Side-chain changes in a minibinder against redox-active disulfide protein 2

The starting design is a helical minibinder of 92 residues, modelled against redox-active disulfide protein 2 from the Parcubacteria group, or possibly a single domain of that protein.

Target sequence: MKIEVIGSGCKKCSNLFELTKVVISEMGIKDAVLYSTDINKIITLGLISSPILTIDDKPILVGILPDKEKLKDIISKNI

Starting binder sequence: SEELEEEYKFLAQILVYIAESKDFDKSADKILRLIERSGEPEEIKDIRRIVVLYMKKNKGEFLRIYNKYKGDRKKIIDEYEKIVIEVVKANQ

This is the structural model for those sequences.
Amino acid sequence: MKIEVIGSGCKKCSNLFELTKVVISEMGIKDAVLYSTDINKIITLGLISSPILTIDDKPILVGILPDKEKLKDIISKNI
Amino acid sequence: SEELEEEYKFLAQILVYIAESKDFDKSADKILRLIERSGEPEEIKDIRRIVVLYMKKNKGEFLRIYNKYKGDRKKIIDEYEKIVIEVVKANQ
Repeated sequence: MKIEVIGSGCKKCSNLFELTKVVISEMGIKDAVLYSTDINKIITLGLISSPILTIDDKPILVGILPDKEKLKDIISKNI
Repeated sequence: SEELEEEYKFLAQILVYIAESKDFDKSADKILRLIERSGEPEEIKDIRRIVVLYMKKNKGEFLRIYNKYKGDRKKIIDEYEKIVIEVVKANQ
């Protein structure tokens, strides 16, 4: 399972990345959380928003930084 | 502001994407289509539109959007115009 945060390198993007690592760890998921600043990935997905969270290249969160409980709920529904 | 700084970073990356493409007009048009489809607030969409339209030298649509934001919101648009100018200089 490929878990990736894609963003512009901004604070919201790094906060999502750190929060995603926390949530993935708490859920007992052993896959690494990747971080990319390659905007071409966002555009290839047909999006123009940052940050993006993907699971197996499927965008599950677009352009927002949720709180921990909401992020956990979103991830659980998409794995 | 923090929100404005984040938008600056993202706009700069969009400009680089367009500037580095093999087909400038096609890439700019693709970005405009993505902006239209996005769920961003209309003000954010307009900031992004104005940057891309400036690169395309589409003065008519640029002025139409620019004139929507007289007063305080115009200050925000003026700041993004400065970013566009700096990026254009950097890619010459």

The binder lies with its first two helices against a largely nonpolar surface, formed by the target's helical Ile39 and Ile43 and its loop from Gly46 to Ser50. On the first helix, Phe10 reaches target Ser8, Ile39, Ile48, Ser49 and Ser50, while Gln13, Ile14 and Tyr17 rest on target Ile39, Ile48 and Ile43, respectively. The second helix sets Ile31 against target Ile43, Leu34 against Gly46 and Ile48, and Ile35 against Ile48. Hydrogen bonds run from binder Glu6 to the backbone of target Lys11, from binder Glu40 to target Ser49, and from binder Arg48 to the backbone of target Ile48.

All structures here are computed, and each stated effect on binding comes from calculation rather than experiment. Every trial alters the best design so far, called the template, and is compared with it.

1. The change E6P replaces a glutamate in the binder's first helix that lies against target Cys10 and hydrogen-bonds to the backbone of Lys11. It is computed to be unfavorable. The variant cannot be placed reliably on the target, so its contacts are unknown. Proline lacks the carboxylate and tends to disturb helices, and either property could contribute.

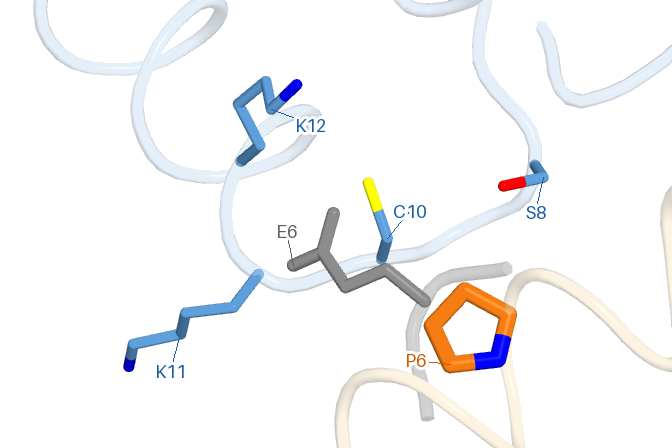
E6P beside target Ser8, Cys10, Lys11 and Lys12, with the old side chain in gray, the new one in orange and target residues in blue. These views use one predicted model apiece and draw its polar contacts as dashes; the text follows the consensus of the predictions, so the two can differ.

2. E6R/R48Q alters the same glutamate together with the third-helix arginine that bonds to the backbone of target Ile48. Predicted affinity decreases, and again no trustworthy arrangement of the complex emerges. A positive charge near target Lys11 and Lys12 is a plausible liability, but its effect cannot be separated from that of shortening binder residue 48.

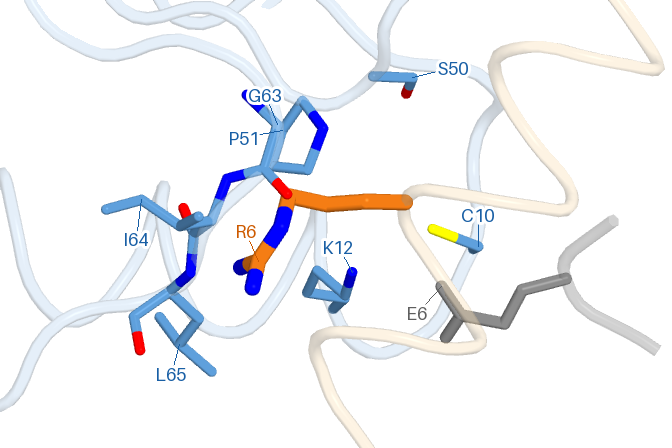
E6R, with the variant superimposed on the earlier design's pose, shown with target Cys10, Lys12, Ser50, Pro51, Gly63, Ile64 and Leu65.

3. L15A/R48K trims a first-helix leucine that has no lasting contact with the target and exchanges the arginine bonded to target Ile48 for lysine. Predicted affinity is higher, and this pair is carried forward in the template. Binder Lys48 keeps the backbone hydrogen bond, while Ala15 stays clear of the target. These similar contacts do not explain the gain, and neither change can be credited alone.

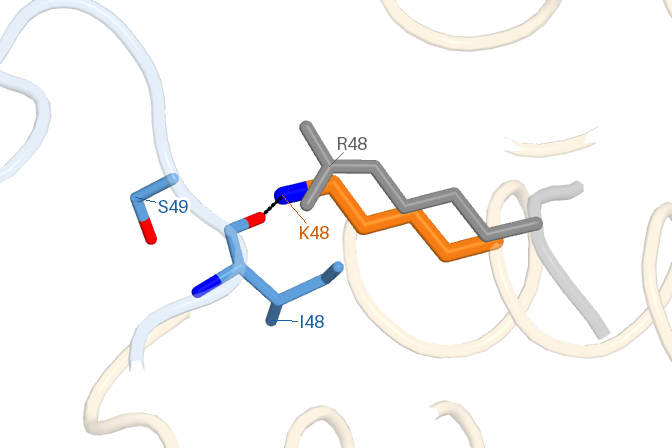
R48K next to target Ile48 and Ser49.

4. E61L places leucine at a third-helix position where glutamate makes no steady contact with the target. Predicted affinity increases greatly, and Leu61 joins the template. The leucine also lies away from the target, but elsewhere binder Gln13 gains a hydrogen bond to the backbone of target Ser8, and a salt bridge present in the previous template, from binder Glu2 to target Lys11, disappears. The effect is presumably indirect, perhaps through the packing of the binder's own helices, and the contacts leave its size unexplained.

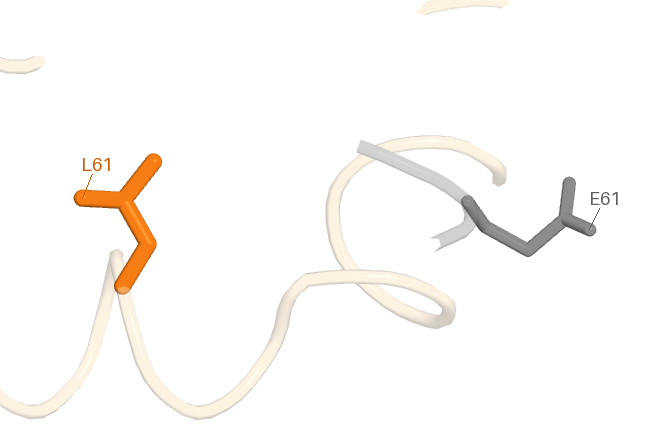
E61L, with the old binder superimposed on the new pose and no target residue near enough to be drawn.

5. E20A shortens a first-helix glutamate that only grazes target Asn40. Predicted affinity is essentially unchanged, so the template stands. Alanine makes no lasting contact with the target, which suggests that the glutamate's marginal one contributes little.

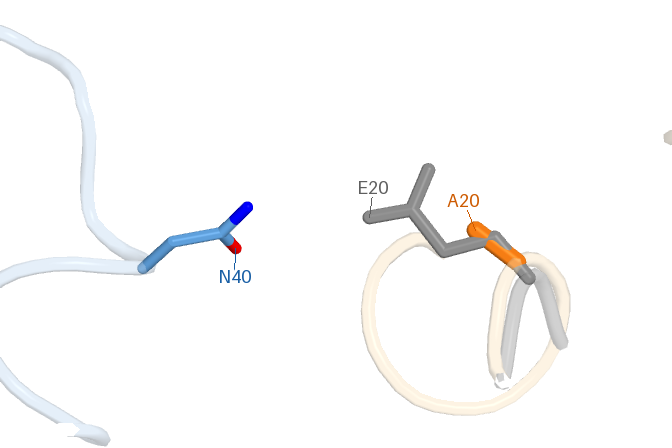
E20A near target Asn40.

6. In the second helix, I35Y substitutes tyrosine for an isoleucine that, in the current template, just brushes target Ile48. The change is computed to be unfavorable. Tyrosine does pack against Ile48, and the salt bridge from binder Glu2 to target Lys11 returns, but binder Lys48 loses its hydrogen bond to the Ile48 backbone. The larger ring may gain its contact at the expense of a neighboring polar interaction.

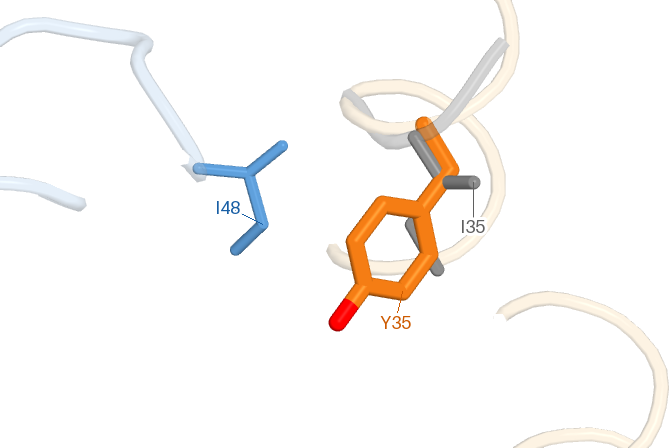
I35Y alongside target Ile48.

7. Binder Tyr17 rests on target Asn40 and Ile43, and Y17I gives it a smaller, branched side chain. Predicted affinity stays about the same, and the template retains tyrosine. Ile17 touches target Ile39 and Asn40, while binder Ile14 gains contact with Ile39 and binder Leu34 with Ile43. The neighbors appear to compensate, keeping the nonpolar patch covered without the ring.

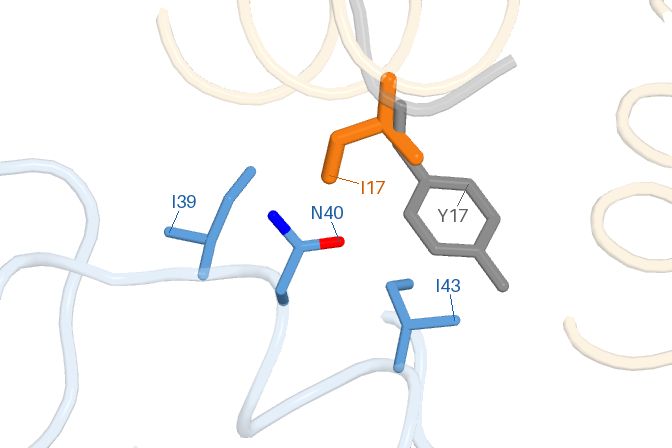
Y17I among target Ile39, Asn40 and Ile43.

8. Q13L removes the first-helix amide that bonds to the backbone of target Ser8 and lies against Ser8 and Ile39. The change is computed to be neutral and is not kept. Leucine preserves both packing contacts without the hydrogen bond, and binder Glu6 comes to rest on target Lys12. Either the bond is worth little or nonpolar packing offsets its loss, so it seems unlikely to be the whole explanation for trial 4.

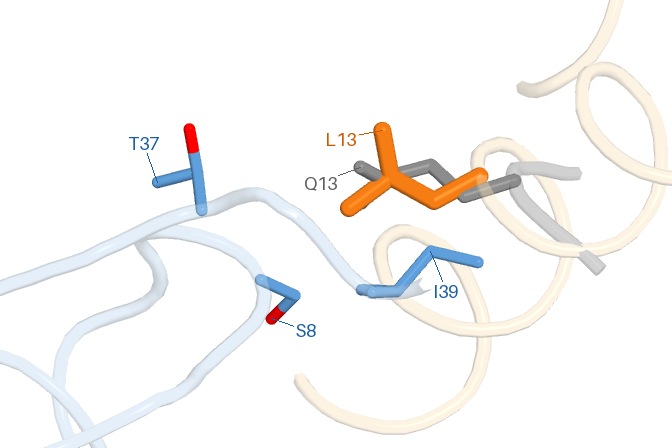
Q13L with target Ser8, Thr37 and Ile39.

9. E20R reverses the charge of the binder residue that skims target Asn40. There is no appreciable shift in predicted affinity, and Glu20 remains. Arginine does form a hydrogen bond to Asn40, but at the rim of an interface such a bond may merely replace one to water.

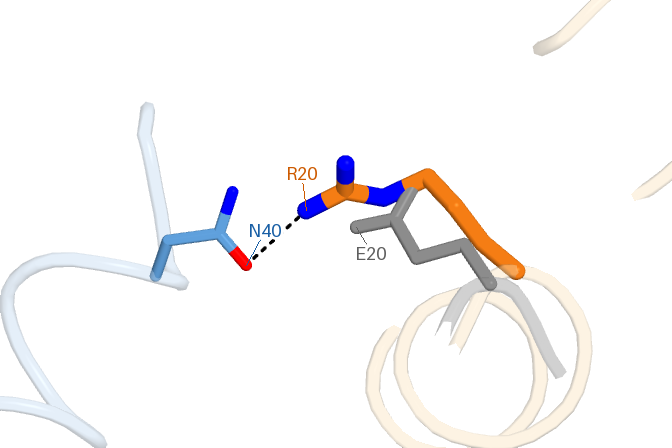
E20R beside target Asn40.

10. K9F puts an aromatic ring on the first helix in place of a lysine that has no stable target contact. The change is computed to be favorable, and the template now carries Phe9. The ring packs against target Ser8, probably extending the buried surface next to binder Phe10. Removing a positive charge from the vicinity of the target's lysines may also help.

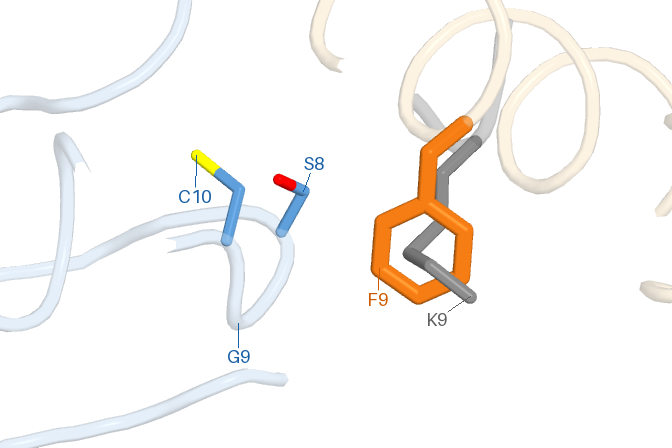
K9F alongside target Ser8, Gly9 and Cys10.

11. E6I/L34I alters both of the binder's first two helices. In this template Glu6 lies on target Cys10 and bonds to the backbone of Lys12, while Leu34 covers target Ile43, Gly46 and Ile48. Predicted affinity is much lower. Ile6 loses the hydrogen bond and scarcely reaches Cys10, and Ile34 keeps Gly46 and Ile48 but trades Ile43 for Leu47. Both the missing carboxylate and the altered branching could matter, and this trial alone cannot apportion the loss.

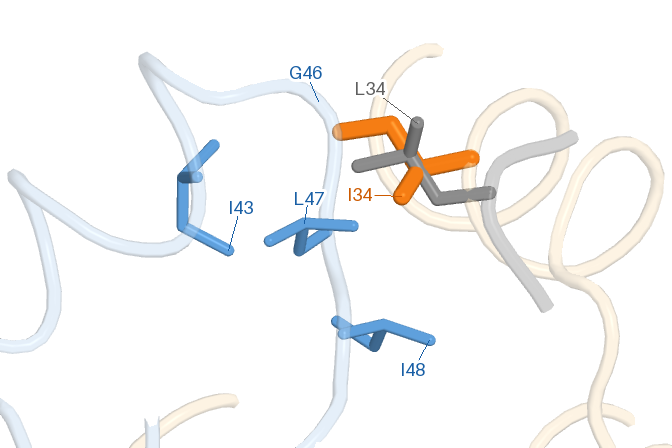
L34I against target Ile43, Gly46, Leu47 and Ile48.

12. E6K reverses the charge of the glutamate that contacts target Cys10 and the Lys12 backbone. Predicted affinity decreases sharply. Lysine still lies on Cys10 but makes no hydrogen bond. Repulsion from target Lys11 and Lys12 is a likely cause, consistent with the arginine variant in trial 2.

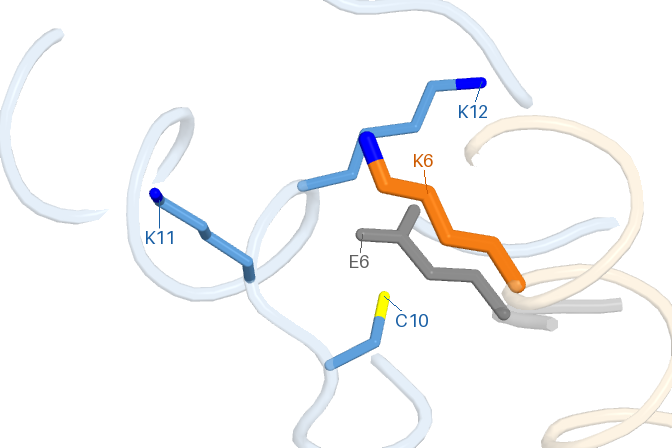
E6K with target Cys10, Lys11 and Lys12.

13. E20D keeps the negative charge but shortens the side chain that lightly touches target Asn40. Predicted affinity is comparable to that of the template, which is left as it is. Aspartate has no persistent target contact. With alanine, arginine and aspartate all tolerated, binder position 20 appears to be peripheral.

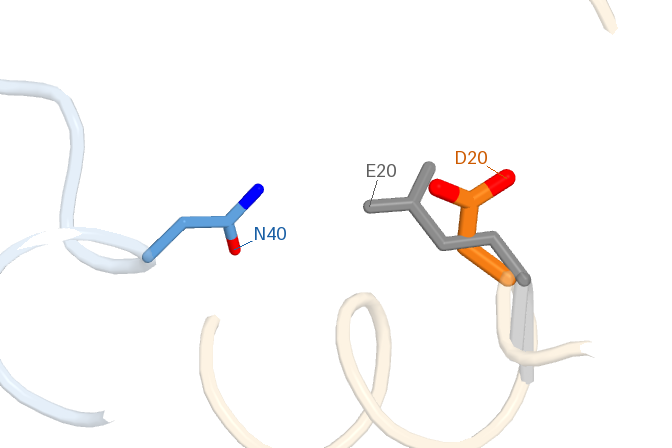
E20D near target Asn40.

14. E6I, now made alone, replaces the glutamate at target Cys10 and Lys12 with a nonpolar residue. Predicted affinity is lower. Isoleucine packs on both target residues, yet this apparently does not make up for the lost carboxylate. The decrease is smaller than in trial 11, which suggests that L34I adds a cost of its own there.

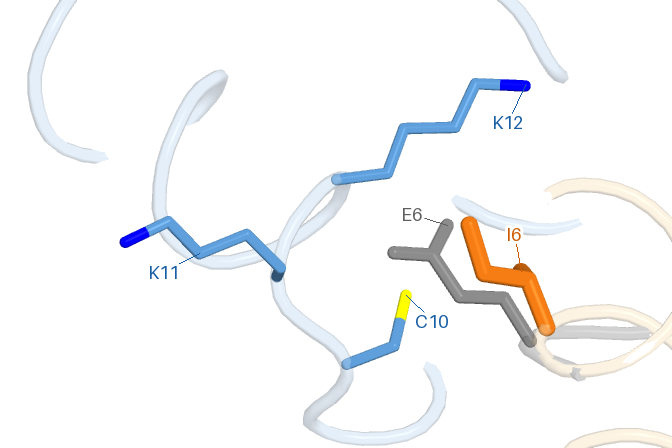
E6I next to target Cys10, Lys11 and Lys12.

15. L34N/E40R changes the binder leucine that spans target Ile43, Gly46 and Ile48, along with the loop glutamate bonded to target Ser49. The pair is computed to be strongly unfavorable. Asn34 retains only Gly46, and Arg40 makes glancing contact with Ser49 and Gly63 without a hydrogen bond. A polar amide is probably a poor partner for the two target isoleucines, although the lost bond to Ser49 may matter as much.

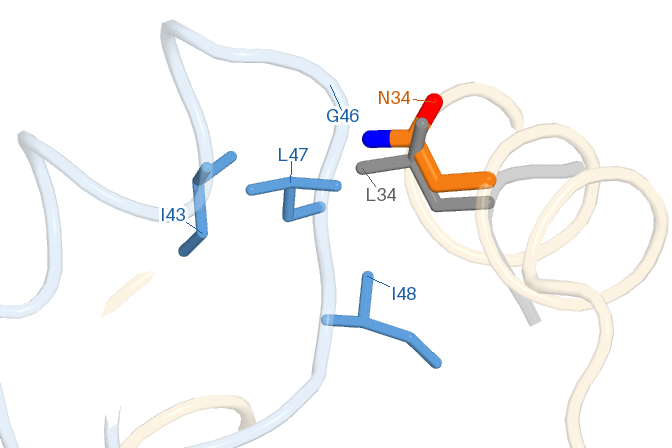
L34N with target Ile43, Gly46, Leu47 and Ile48.

16. E6Y introduces a large aromatic residue where glutamate touches target Cys10 and bonds to the Lys12 backbone. Predicted affinity decreases. Tyrosine lies against Cys10 and Lys11, with no hydrogen bond. As with isoleucine, neutral packing seems an inadequate substitute for an acidic group.

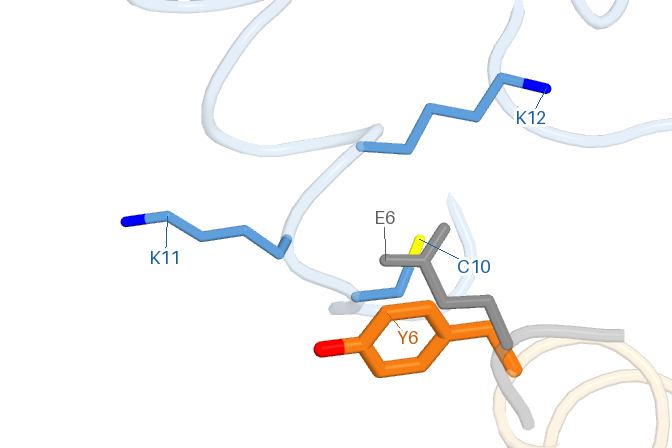
E6Y beside target Cys10, Lys11 and Lys12.

17. E6D shortens the same glutamate, the partner of target Cys10 and Lys12, by one methylene group. Predicted affinity is about level with the template, which keeps Glu6. Aspartate touches Cys10 but lacks the backbone hydrogen bond. Since it is the only tolerated replacement tried here, and the only acidic one, negative charge near the target's lysines probably matters more than that particular bond.

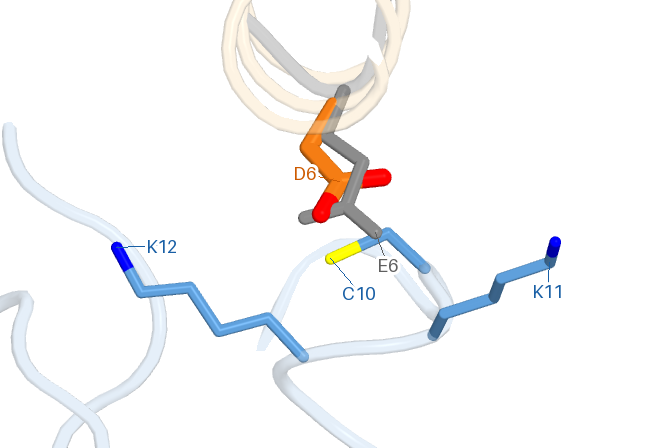
E6D with target Cys10, Lys11 and Lys12.

The best design overall is the template from trial 10, which carries K9F/L15A/R48K/E61L. Its predicted affinity is much higher than that of the starting design, and its interface is modelled with confidence.

Final binder sequence: SEELEEEYFFLAQIAVYIAESKDFDKSADKILRLIERSGEPEEIKDIKRIVVLYMKKNKGLFLRIYNKYKGDRKKIIDEYEKIVIEVVKANQ

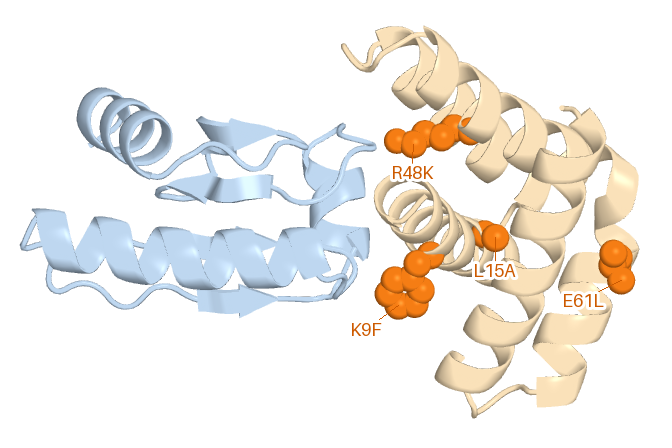
The whole final complex, with the target in pale blue, the binder in pale orange and the side chains that differ from the start as orange spheres.

For this target, the predictions favor nonpolar cover of Ile39, Ile43 and Ile48, supplied by binder Phe10, Ile14, Tyr17, Ile31, Leu34 and Ile35. Phe10, Ile14 and Ile31 are never varied, so their importance is inferred from contacts alone. Leucine appears preferable at position 34 and isoleucine is preferred to tyrosine at 35, whereas position 17 also accepts isoleucine. Beside target Ser8, phenylalanine is favored over lysine at binder position 9, and either glutamine or leucine serves at 13.

Around this patch, the clearest computed preference is for an acidic residue at binder position 6, facing target Cys10, Lys11 and Lys12. The best design also keeps hydrogen bonds from Glu40 to target Ser49 and from Lys48 to the target's Ile48 backbone, though neither is tested in isolation. Position 20 is permissive, while Leu61 is strongly favored despite lying outside the interface. The predictions argue against positive or uncharged residues at position 6, above all lysine, against added bulk at 35, and against giving up Leu34 and Glu40 together.